Changing a nanobody against a DUF2190 family protein

The target is a DUF2190 family protein from Lentisphaeria.

Target sequence: MSARFIQPGRTIDYTPSAAVKAGDVVIIGELVGIAPRDIEAGMLGAVDLEGVFEFPKDTKAISAGAKVYWSGTAATADANDGSTGSPTAYTQIGHAVAAALAGDGVVRVKIG

Starting nanobody, numbered sequentially along the chain rather than by an antibody scheme: EVQLVESGGGLVQAGGSLRLSCVASGITLGDGYHAWYRQPPGNERDWVATILRDKTGYADSVKGRFTVSRDNAKNTLYLQMNSLEPEDTATYYCWDYENRIWGQGTLVTVSS

Structure prediction before any mutation:
């Protein structure tokens, strides 16, 4: 048998190399999690890998069901920073569960 | 009571500069998520700039001309606006994500 069940996978153990605050987006390669509470550097904590979360947004309107990315400071519909020449790609965090207008300060995103 | 109060708006000629202030009361801005939005006359409110901890982000239309900053000793968020264009004419709003609070706005009018 090549695989063994460990846990359901909605939440995983996580030991950050730098302190993490509650609500922070945690990116592990392509895996995206949300820290439910503060985790000190080098200490064992947990991150949520599934759920609908509310994020600040920084850009244009986002349609319901659209892919949503993390710019480092906000949820955005833009897949990269828009830099001329060599744009930096953003990590997709999930999909918007409802539309957010350009003037809205938040968007709700399903991760996992 | 949590309040955000913007000031520093006014009439300015194209090419001019203004610095907007947003004074917070009832909370400490700290290193939290804060943003500037603007609403041009007759249009939707639109994102301008964000500061979160040491990171800043800007809408493409203002990159290189506007700078967001925070002075924690004065509990104040700033927007330095340089090389103003008539298209920058709008009511500018300060946004505090944690408390979901908008300021009342300050009007900036840029004449040609």
């Amino acid at each position: 048998m090549s695989a063994r069940f460990i846990q359901p996978g909605r939440t995983i153990d996580y030991t950050p190399s730098a302190a993490v605050k509650a609500g922070d987006v945690v990116i592990i390669g392509e895996l995206v999690g949300i820290a439910p509470r503060d985790i000190e550097a080098g200490m064992l904590g947990a991150v949520d890998l599934e759920g609908v979360f509310e994020f600040p947004k920084d850009t244009k309107a986002i349609s319901a069901g659209a892919k949503v990315y993390w710019s480092g400071t906000a949820a955005t519909a833009d897949a990269n920073d828009g830099s001329t020449g060599s744009p930096t790609a953003y990590t997709q965090i999930g999909h918007a569960v409802a539309a957010a207008l350009a003037g809205d300060g938040v968007v709700r995103v399903k991760i996992g | 009571e949590v309040q955000l109060v913007e000031s520093g708006g006014g009439l300015v000629q194209a090419g001019g500069s203004l610095r907007l202030s947003c004074v917070a009361s009832g909370i400490t801005l700290g290193d939290g998520y804060h943003a500037w939005y603007r609403q041009p006359p007759g249009n939707e409110r639109d994102w301008v700039a964000t500061i979160l901890r040491d990171k800043t982000g800007y809408a493409d239309s203002v990159k290189g001309r506007f700078t967001v900053s925070r002075d924690n000793a004065k509990n104040t968020l700033y927007l330095q606006m340089n090389s103003l264009e008539p298209e920058d004419t709008a009511t500018y709003y300060c946004w505090d994500y944690e408390n979901r609070i908008w300021g009342q706005g300050t009007l900036v009018t840029v004449s040609s």

All structures and shifts in binding described here are predictions, not measurements.

The first candidate makes the changes Y33I/R53L, and the modelled interface deteriorates sharply. In the starting nanobody, Y33 of CDR1 rests against target P56, T73 and A74, while R53 of CDR2 forms a salt bridge with target D24, despite the positive target K21 nearby. The candidate cannot be placed reliably on the target. Losing the ring, the charge or both could be responsible, and the starting design remains the current lead.

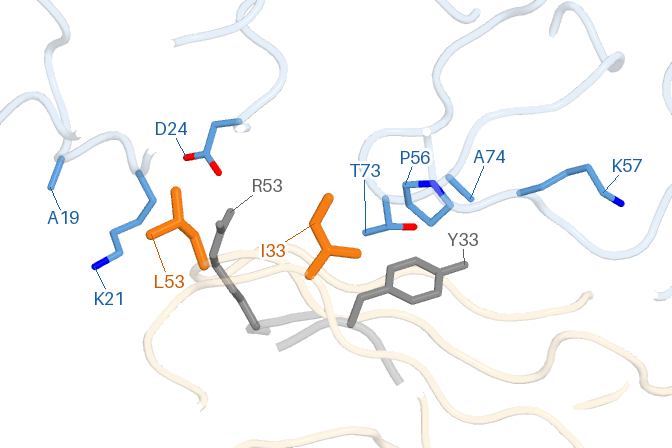
Y33I/R53L, with old side chains in gray, new ones in orange, and target residues including K21, D24, P56 and T73 in blue. Here and below, any dashes link polar atoms that lie close in one sampled model; the text follows the consensus of the predictions, so the two can differ.

With D31G/R100S, the modelled interface deteriorates greatly. D31 in CDR1 pairs with target K21, and R100 in CDR3 pairs with target E54 while lying against target V106. Neither glycine nor serine can form a salt bridge, which may explain why no dependable binding geometry emerges.

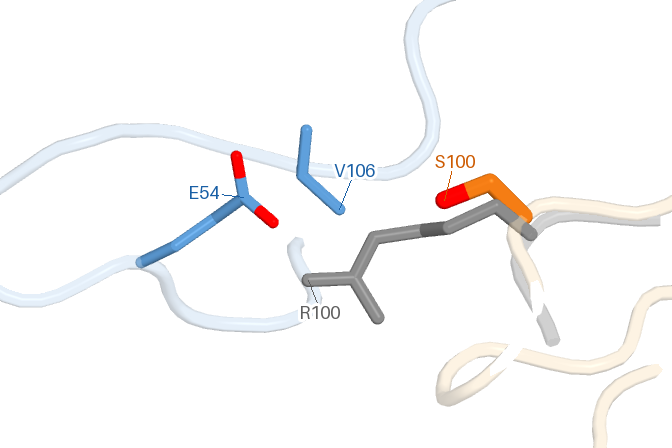
R100S beside target E54 and V106.

The next candidate carries L52F/R53K in CDR2, and the modelled interface deteriorates. L52 sits against target T73, where phenylalanine would need more room. Lysine keeps the charge of R53 but lacks the flat, forked end that suits a carboxylate such as target D24. Either could matter, but the new contacts are uncertain.

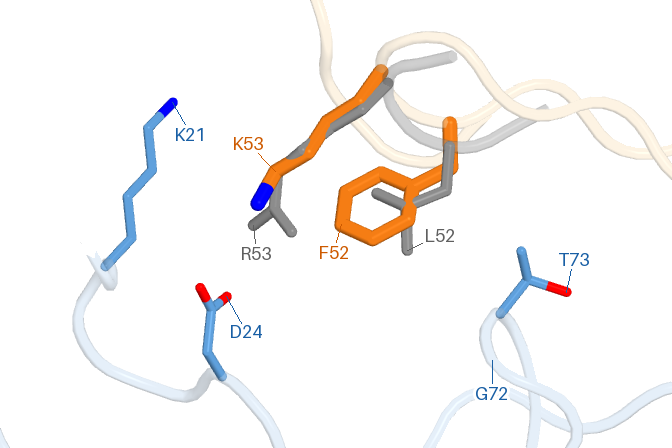
L52F/R53K with target K21, D24, G72 and T73.

When H34N/T50N is introduced, the modelled interface improves. In CDR2, T50 only grazes target D58 and T73, whereas N50 hydrogen bonds to T73, although binder K55 loses its contact with that threonine. Position 34 in CDR1 has no lasting contact before or after. An amide that reaches a polar partner is a plausible cause, but an indirect contribution from N34 cannot be excluded. Both changes enter the current lead.

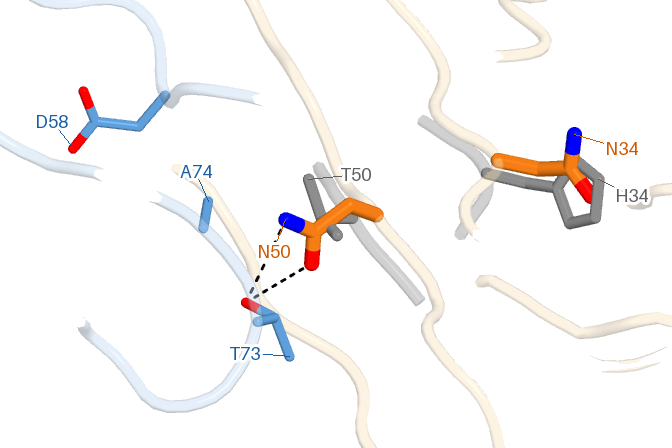
H34N/T50N with target D58, T73 and A74.

Adding Y33M/L52W makes the modelled interface deteriorate markedly. In the current lead, Y33 lies against target P56, and L52 against target W70 and T73. Methionine trades a rigid ring for a flexible chain, and tryptophan is much bulkier than leucine. The fit to these neighbouring surfaces may suffer, though the predicted complex is too uncertain to show how.

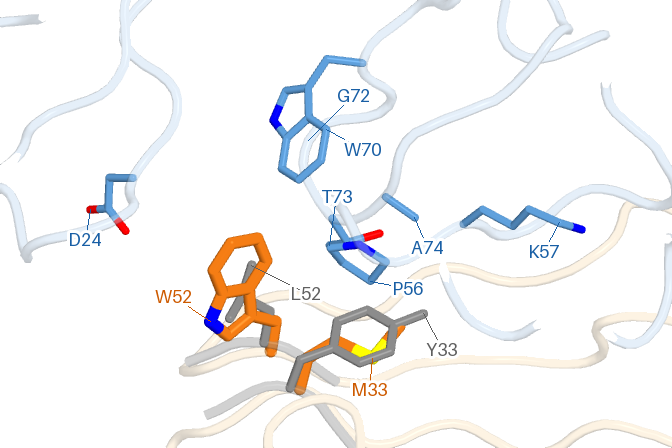
Y33M/L52W among target residues including P56, W70, T73 and A74.

The candidate Y33F/T56F follows, and the modelled interface improves. Where Y33 meets only target P56, F33 also reaches target T73 and A74, and framework W102 now settles against target G105. Binder position 56 in CDR2 merely brushes target T73 with either side chain. The contacts suggest that the ring at 33 sits better without its hydroxyl, though neither change is tested alone. Both are carried forward.

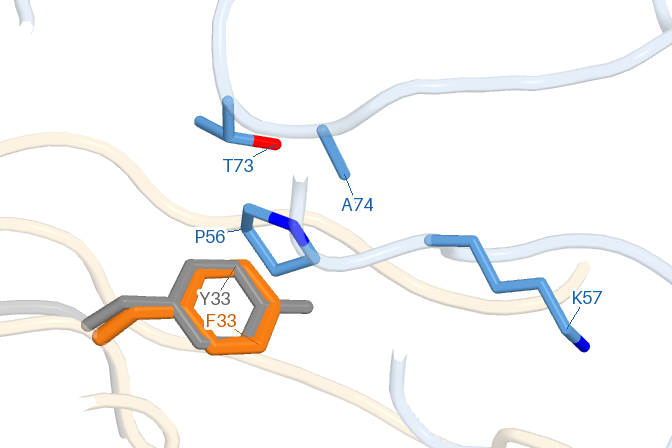
Y33F beside target P56, K57, T73 and A74.

Under D31E/Y97S, the modelled interface deteriorates severely. Y97 in CDR3 hydrogen bonds to the backbone of target E54 and covers a nonpolar patch formed by target F55, P56 and V106. Serine is probably too small to do the same, while glutamate at 31 keeps the charge facing target K21 but alters its reach. No trustworthy arrangement is found for the complex.

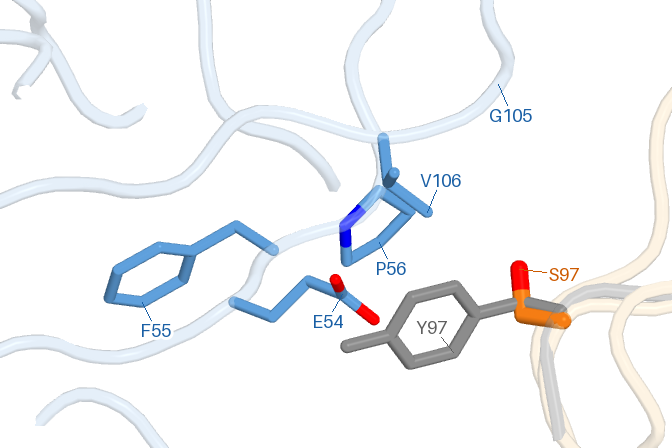
Y97S laid onto the earlier design's pose, with target E54, F55, P56 and V106.

R53K/Y97T gives a large deterioration of the modelled interface. The binder's position becomes uncertain, so only the old contacts offer clues. Threonine supplies a hydroxyl and a methyl group but no broad face for target F55, P56 and V106, and lysine may pair less well than arginine with target D24.

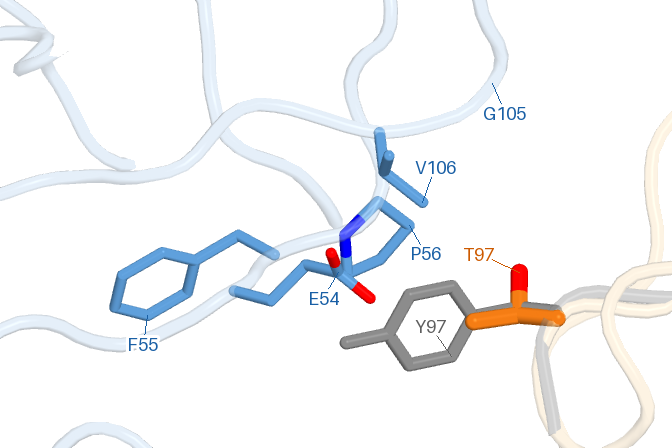
Y97T laid onto the earlier design's pose, near target E54, F55, P56 and V106.

With F33L/F56W, the modelled interface deteriorates steeply. Leucine is nonpolar but lacks the flat surface that F33 presents to target P56, T73 and A74. Tryptophan adds bulk at binder position 56, which hardly meets the target. Without a credible model of the complex, the two effects remain conjecture.

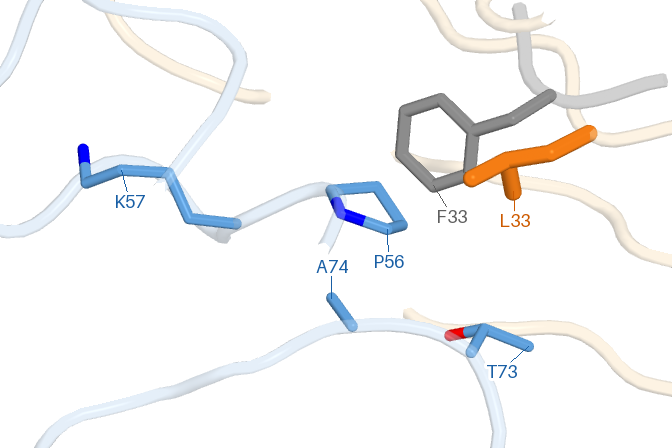
F33L beside target P56, K57, T73 and A74.

Next comes D31S/G57S, and the modelled interface deteriorates substantially. In CDR2, S57 gains a hydrogen bond to target T73, which glycine only skims. However, S31 gives up the salt bridge to target K21, framework Y37 loses its hydrogen bond to the backbone of target D104, and binder W102 leaves target G105. A new hydrogen bond apparently cannot offset losses spread across the interface.

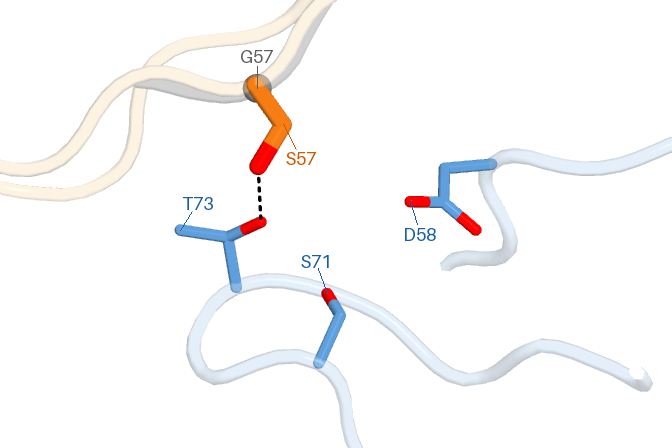
G57S with target D58, S71 and T73.

For the candidate D54G/Y97F, the modelled interface improves. F97 loses tyrosine's hydrogen bond to the backbone of target E54, but now rests against that residue as well as target F55, P56 and V106. Nearby in CDR3, W95 gains contact with target V106. Close nonpolar packing may be worth more here than the hydroxyl's bond. Binder position 54 in CDR2 makes no steady contact either way, though glycine could help the loop turn. This candidate becomes the current lead.

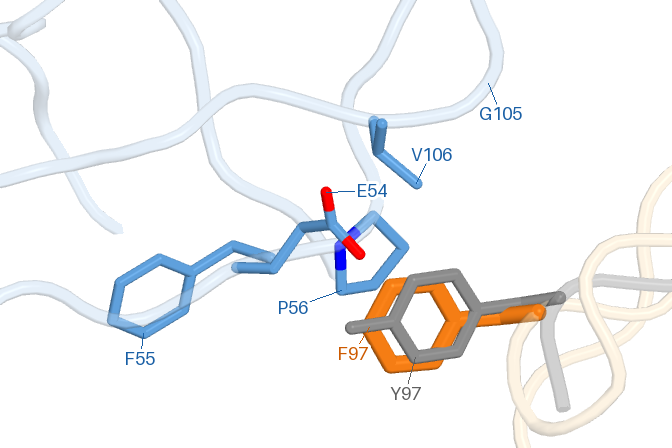
Y97F beside target E54, F55, P56, G105 and V106.

F33W/R53Y causes the modelled interface to deteriorate sharply. Tryptophan may be too large for the place F33 occupies against target P56 and A74. Tyrosine cannot reproduce the salt bridge from R53 to target D24, even if it could lie along target K21 as arginine does. The prediction settles on no convincing orientation.

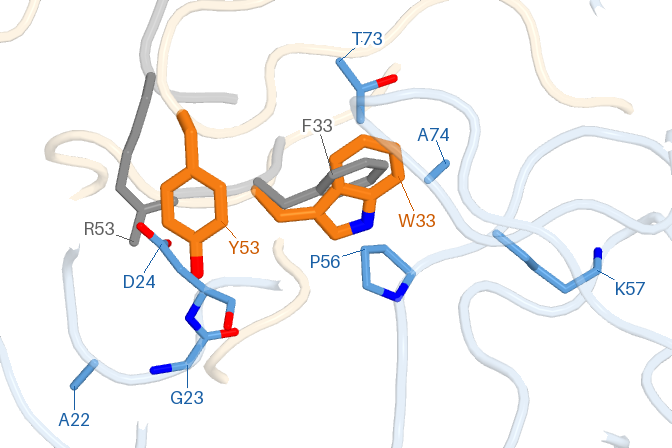
F33W/R53Y laid onto the earlier design's pose, with target D24, P56, T73 and A74.

After R53N/F97A, the modelled interface deteriorates heavily. Asparagine is short and neutral opposite target D24, and alanine leaves only a methyl group where the ring covers target E54, F55, P56 and V106. Removing a charge pair and a broad contact together probably explains why the binder has no reliable placement.

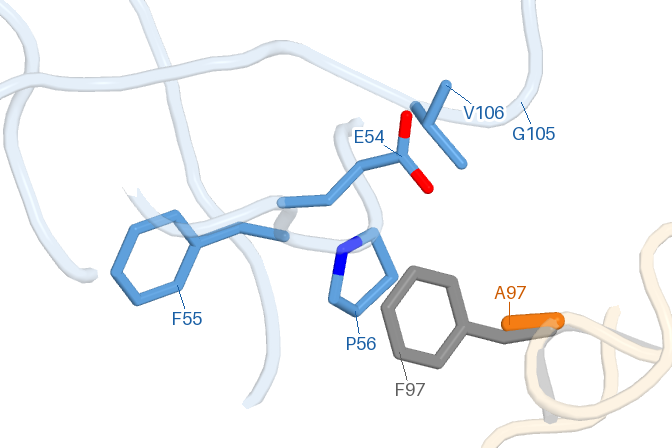
F97A laid onto the earlier design's pose, beside target E54, F55, P56 and V106.

The candidate F33Y/R100D shows a major deterioration of the modelled interface. Y33 still meets target P56, now with T73 instead of A74. D100 loses arginine's contacts with target E54 and V106, and its negative charge would be expected to repel E54. Binder W95 gains contact with target P56, but framework Y37 and R45 lose contacts along target G103 and D104. Since earlier leads accommodate Y33, the charge reversal is the likelier cause.

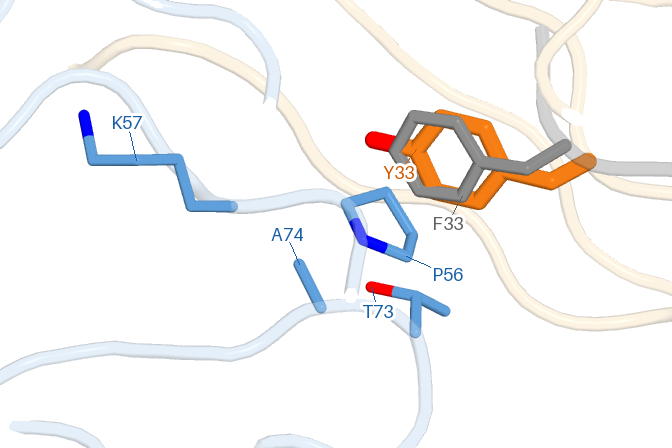
F33Y with target P56, K57, T73 and A74.

With F33H/W95S, the modelled interface deteriorates greatly. H33 stays against target P56 and adds a hydrogen bond to the backbone of target T73. S95, however, keeps neither tryptophan's hydrogen bond to the backbone of target G105 nor its packing against G105 and V106. Binder Y37 and R45 also lose hydrogen bonds to target D104 and G103, suggesting that W95 helps seat the framework on this loop.

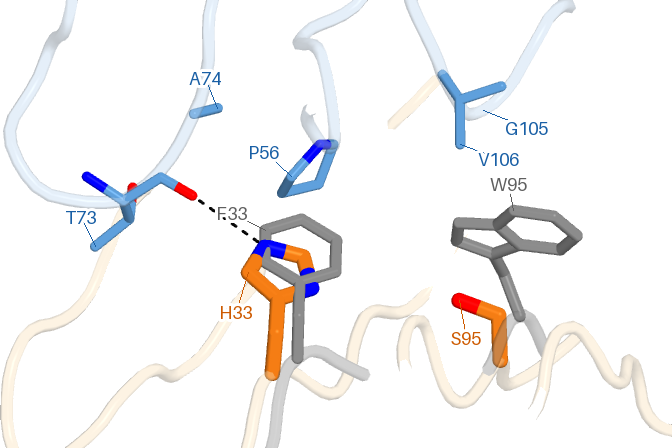
F33H/W95S among target P56, T73, A74, G105 and V106.

When D31N/F33I is tried, the modelled interface deteriorates. Neutral N31 keeps only a glancing contact with target K21 in place of the salt bridge. I33 touches target P56 and T73 rather than P56 and A74. Around target T73, binder N50 switches its hydrogen bond to the backbone and L52 loses contact, while binder R45 stops packing against target G103. Both the lost charge and the rearranged packing may contribute.

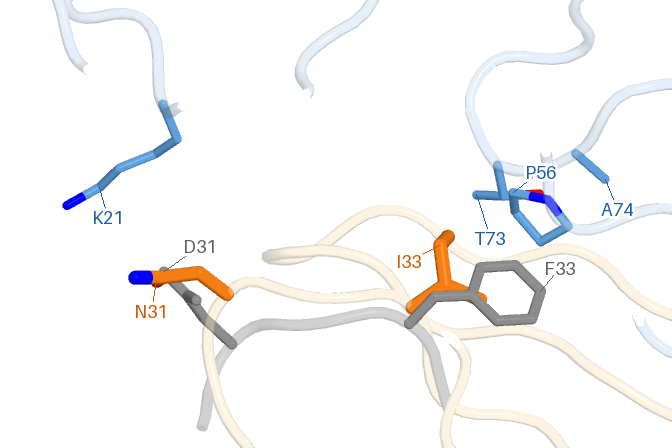
D31N/F33I with target K21, P56, T73 and A74.

D31S/G57L makes the modelled interface deteriorate markedly. Leucine at 57 reaches target D58, a contact glycine lacks, but S31 again loses target K21. Binder R53 is also no longer close to the like charge of K21, yet this does not rescue the candidate. The missing salt bridge is common to both D31S candidates, although both also replace a glycine that may matter to the binder's shape.

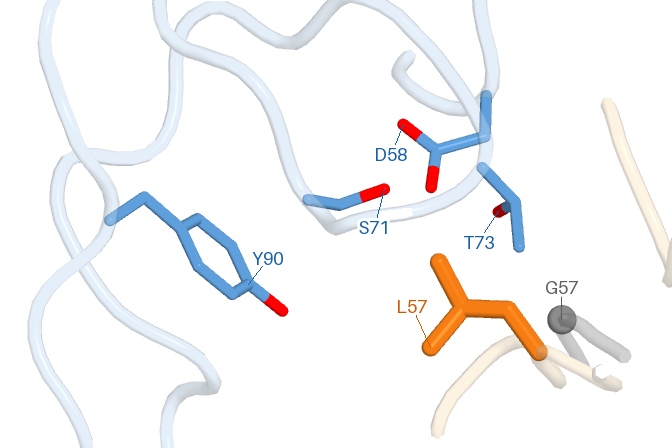
G57L beside target D58, S71, T73 and Y90.

For L52W/F97W, the modelled interface deteriorates severely. L52 already fits against target W70 and T73, and F97 against the patch around target F55 and P56. Larger rings may crowd either site, though the candidate's placement is too doubtful to identify a clash.

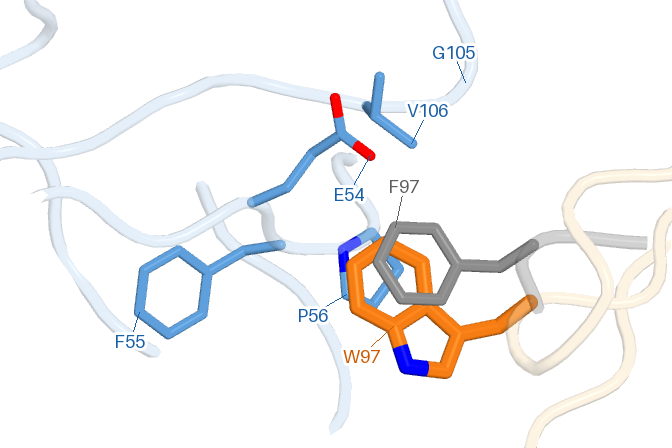
F97W with target E54, F55, P56, G105 and V106.

With G57R/F97L, the modelled interface deteriorates sharply. Arginine puts a long, charged chain where glycine scarcely meets target T73. Leucine keeps position 97 nonpolar but probably covers target F55, P56 and V106 less fully than a ring. No dependable complex emerges to distinguish these effects.

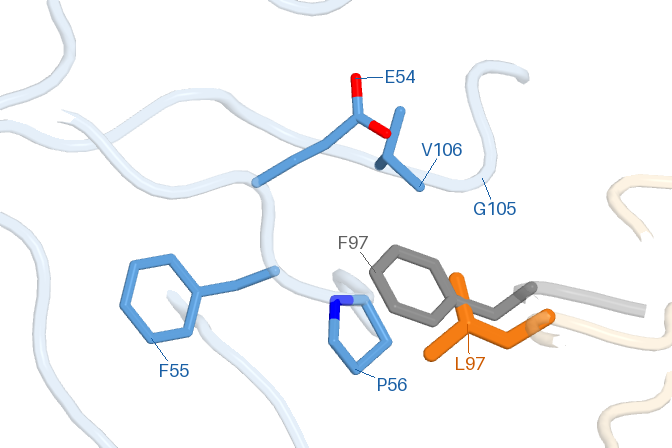
F97L beside target E54, F55, P56, G105 and V106.

The best design overall is the current lead, carrying Y33F/H34N/T50N/D54G/T56F/Y97F. Its modelled interface improves greatly over the start, and is predicted with moderate confidence.

Final sequence: EVQLVESGGGLVQAGGSLRLSCVASGITLGDGFNAWYRQPPGNERDWVANILRGKFGYADSVKGRFTVSRDNAKNTLYLQMNSLEPEDTATYYCWDFENRIWGQGTLVTVSS

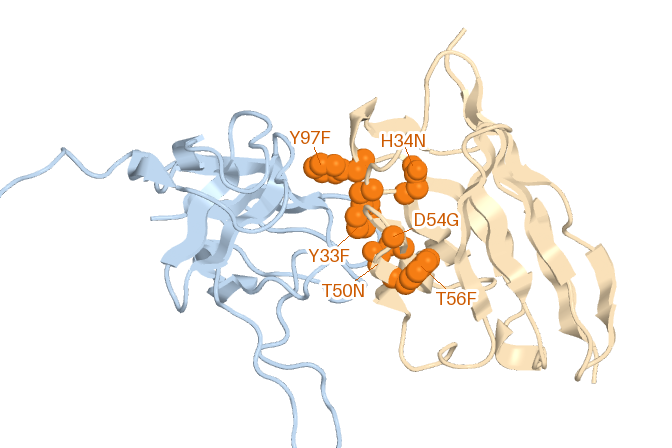
The whole final complex, with the target in pale blue, the binder in pale orange and side chains that differ from the start as orange spheres.

The predictions favor a binder that places phenylalanine at both 33 and 97 against target P56, with F33 extending to target A74 and F97 to target E54, F55 and V106. Tyrosine is accommodated at both positions, but every candidate with a smaller, non-aromatic or bulkier residue there fares worse. Around these rings, the predictions favor complementary charges: binder D31 with target K21, binder R53 with target D24, and binder R100 with target E54.

Along target G103 to V106, the favored design uses the large ring of W95 together with framework Y37, R45 and W102, combining packing with hydrogen bonds to the target backbone. Framework D46 and W47 engage the target loop at D58 and T59. At target T73, it offers an amide from N50 and a modest nonpolar chain from L52, which also meets target W70. Binder N34, G54 and F56 are retained, but their contacts explain no benefit.

The predictions argue against removing or reversing the paired charges, substituting lysine at 53, shrinking W95, enlarging L52, or trading the D31 salt bridge for a new contact at binder position 57. Because every candidate changes two positions at once, each single-residue preference remains an inference.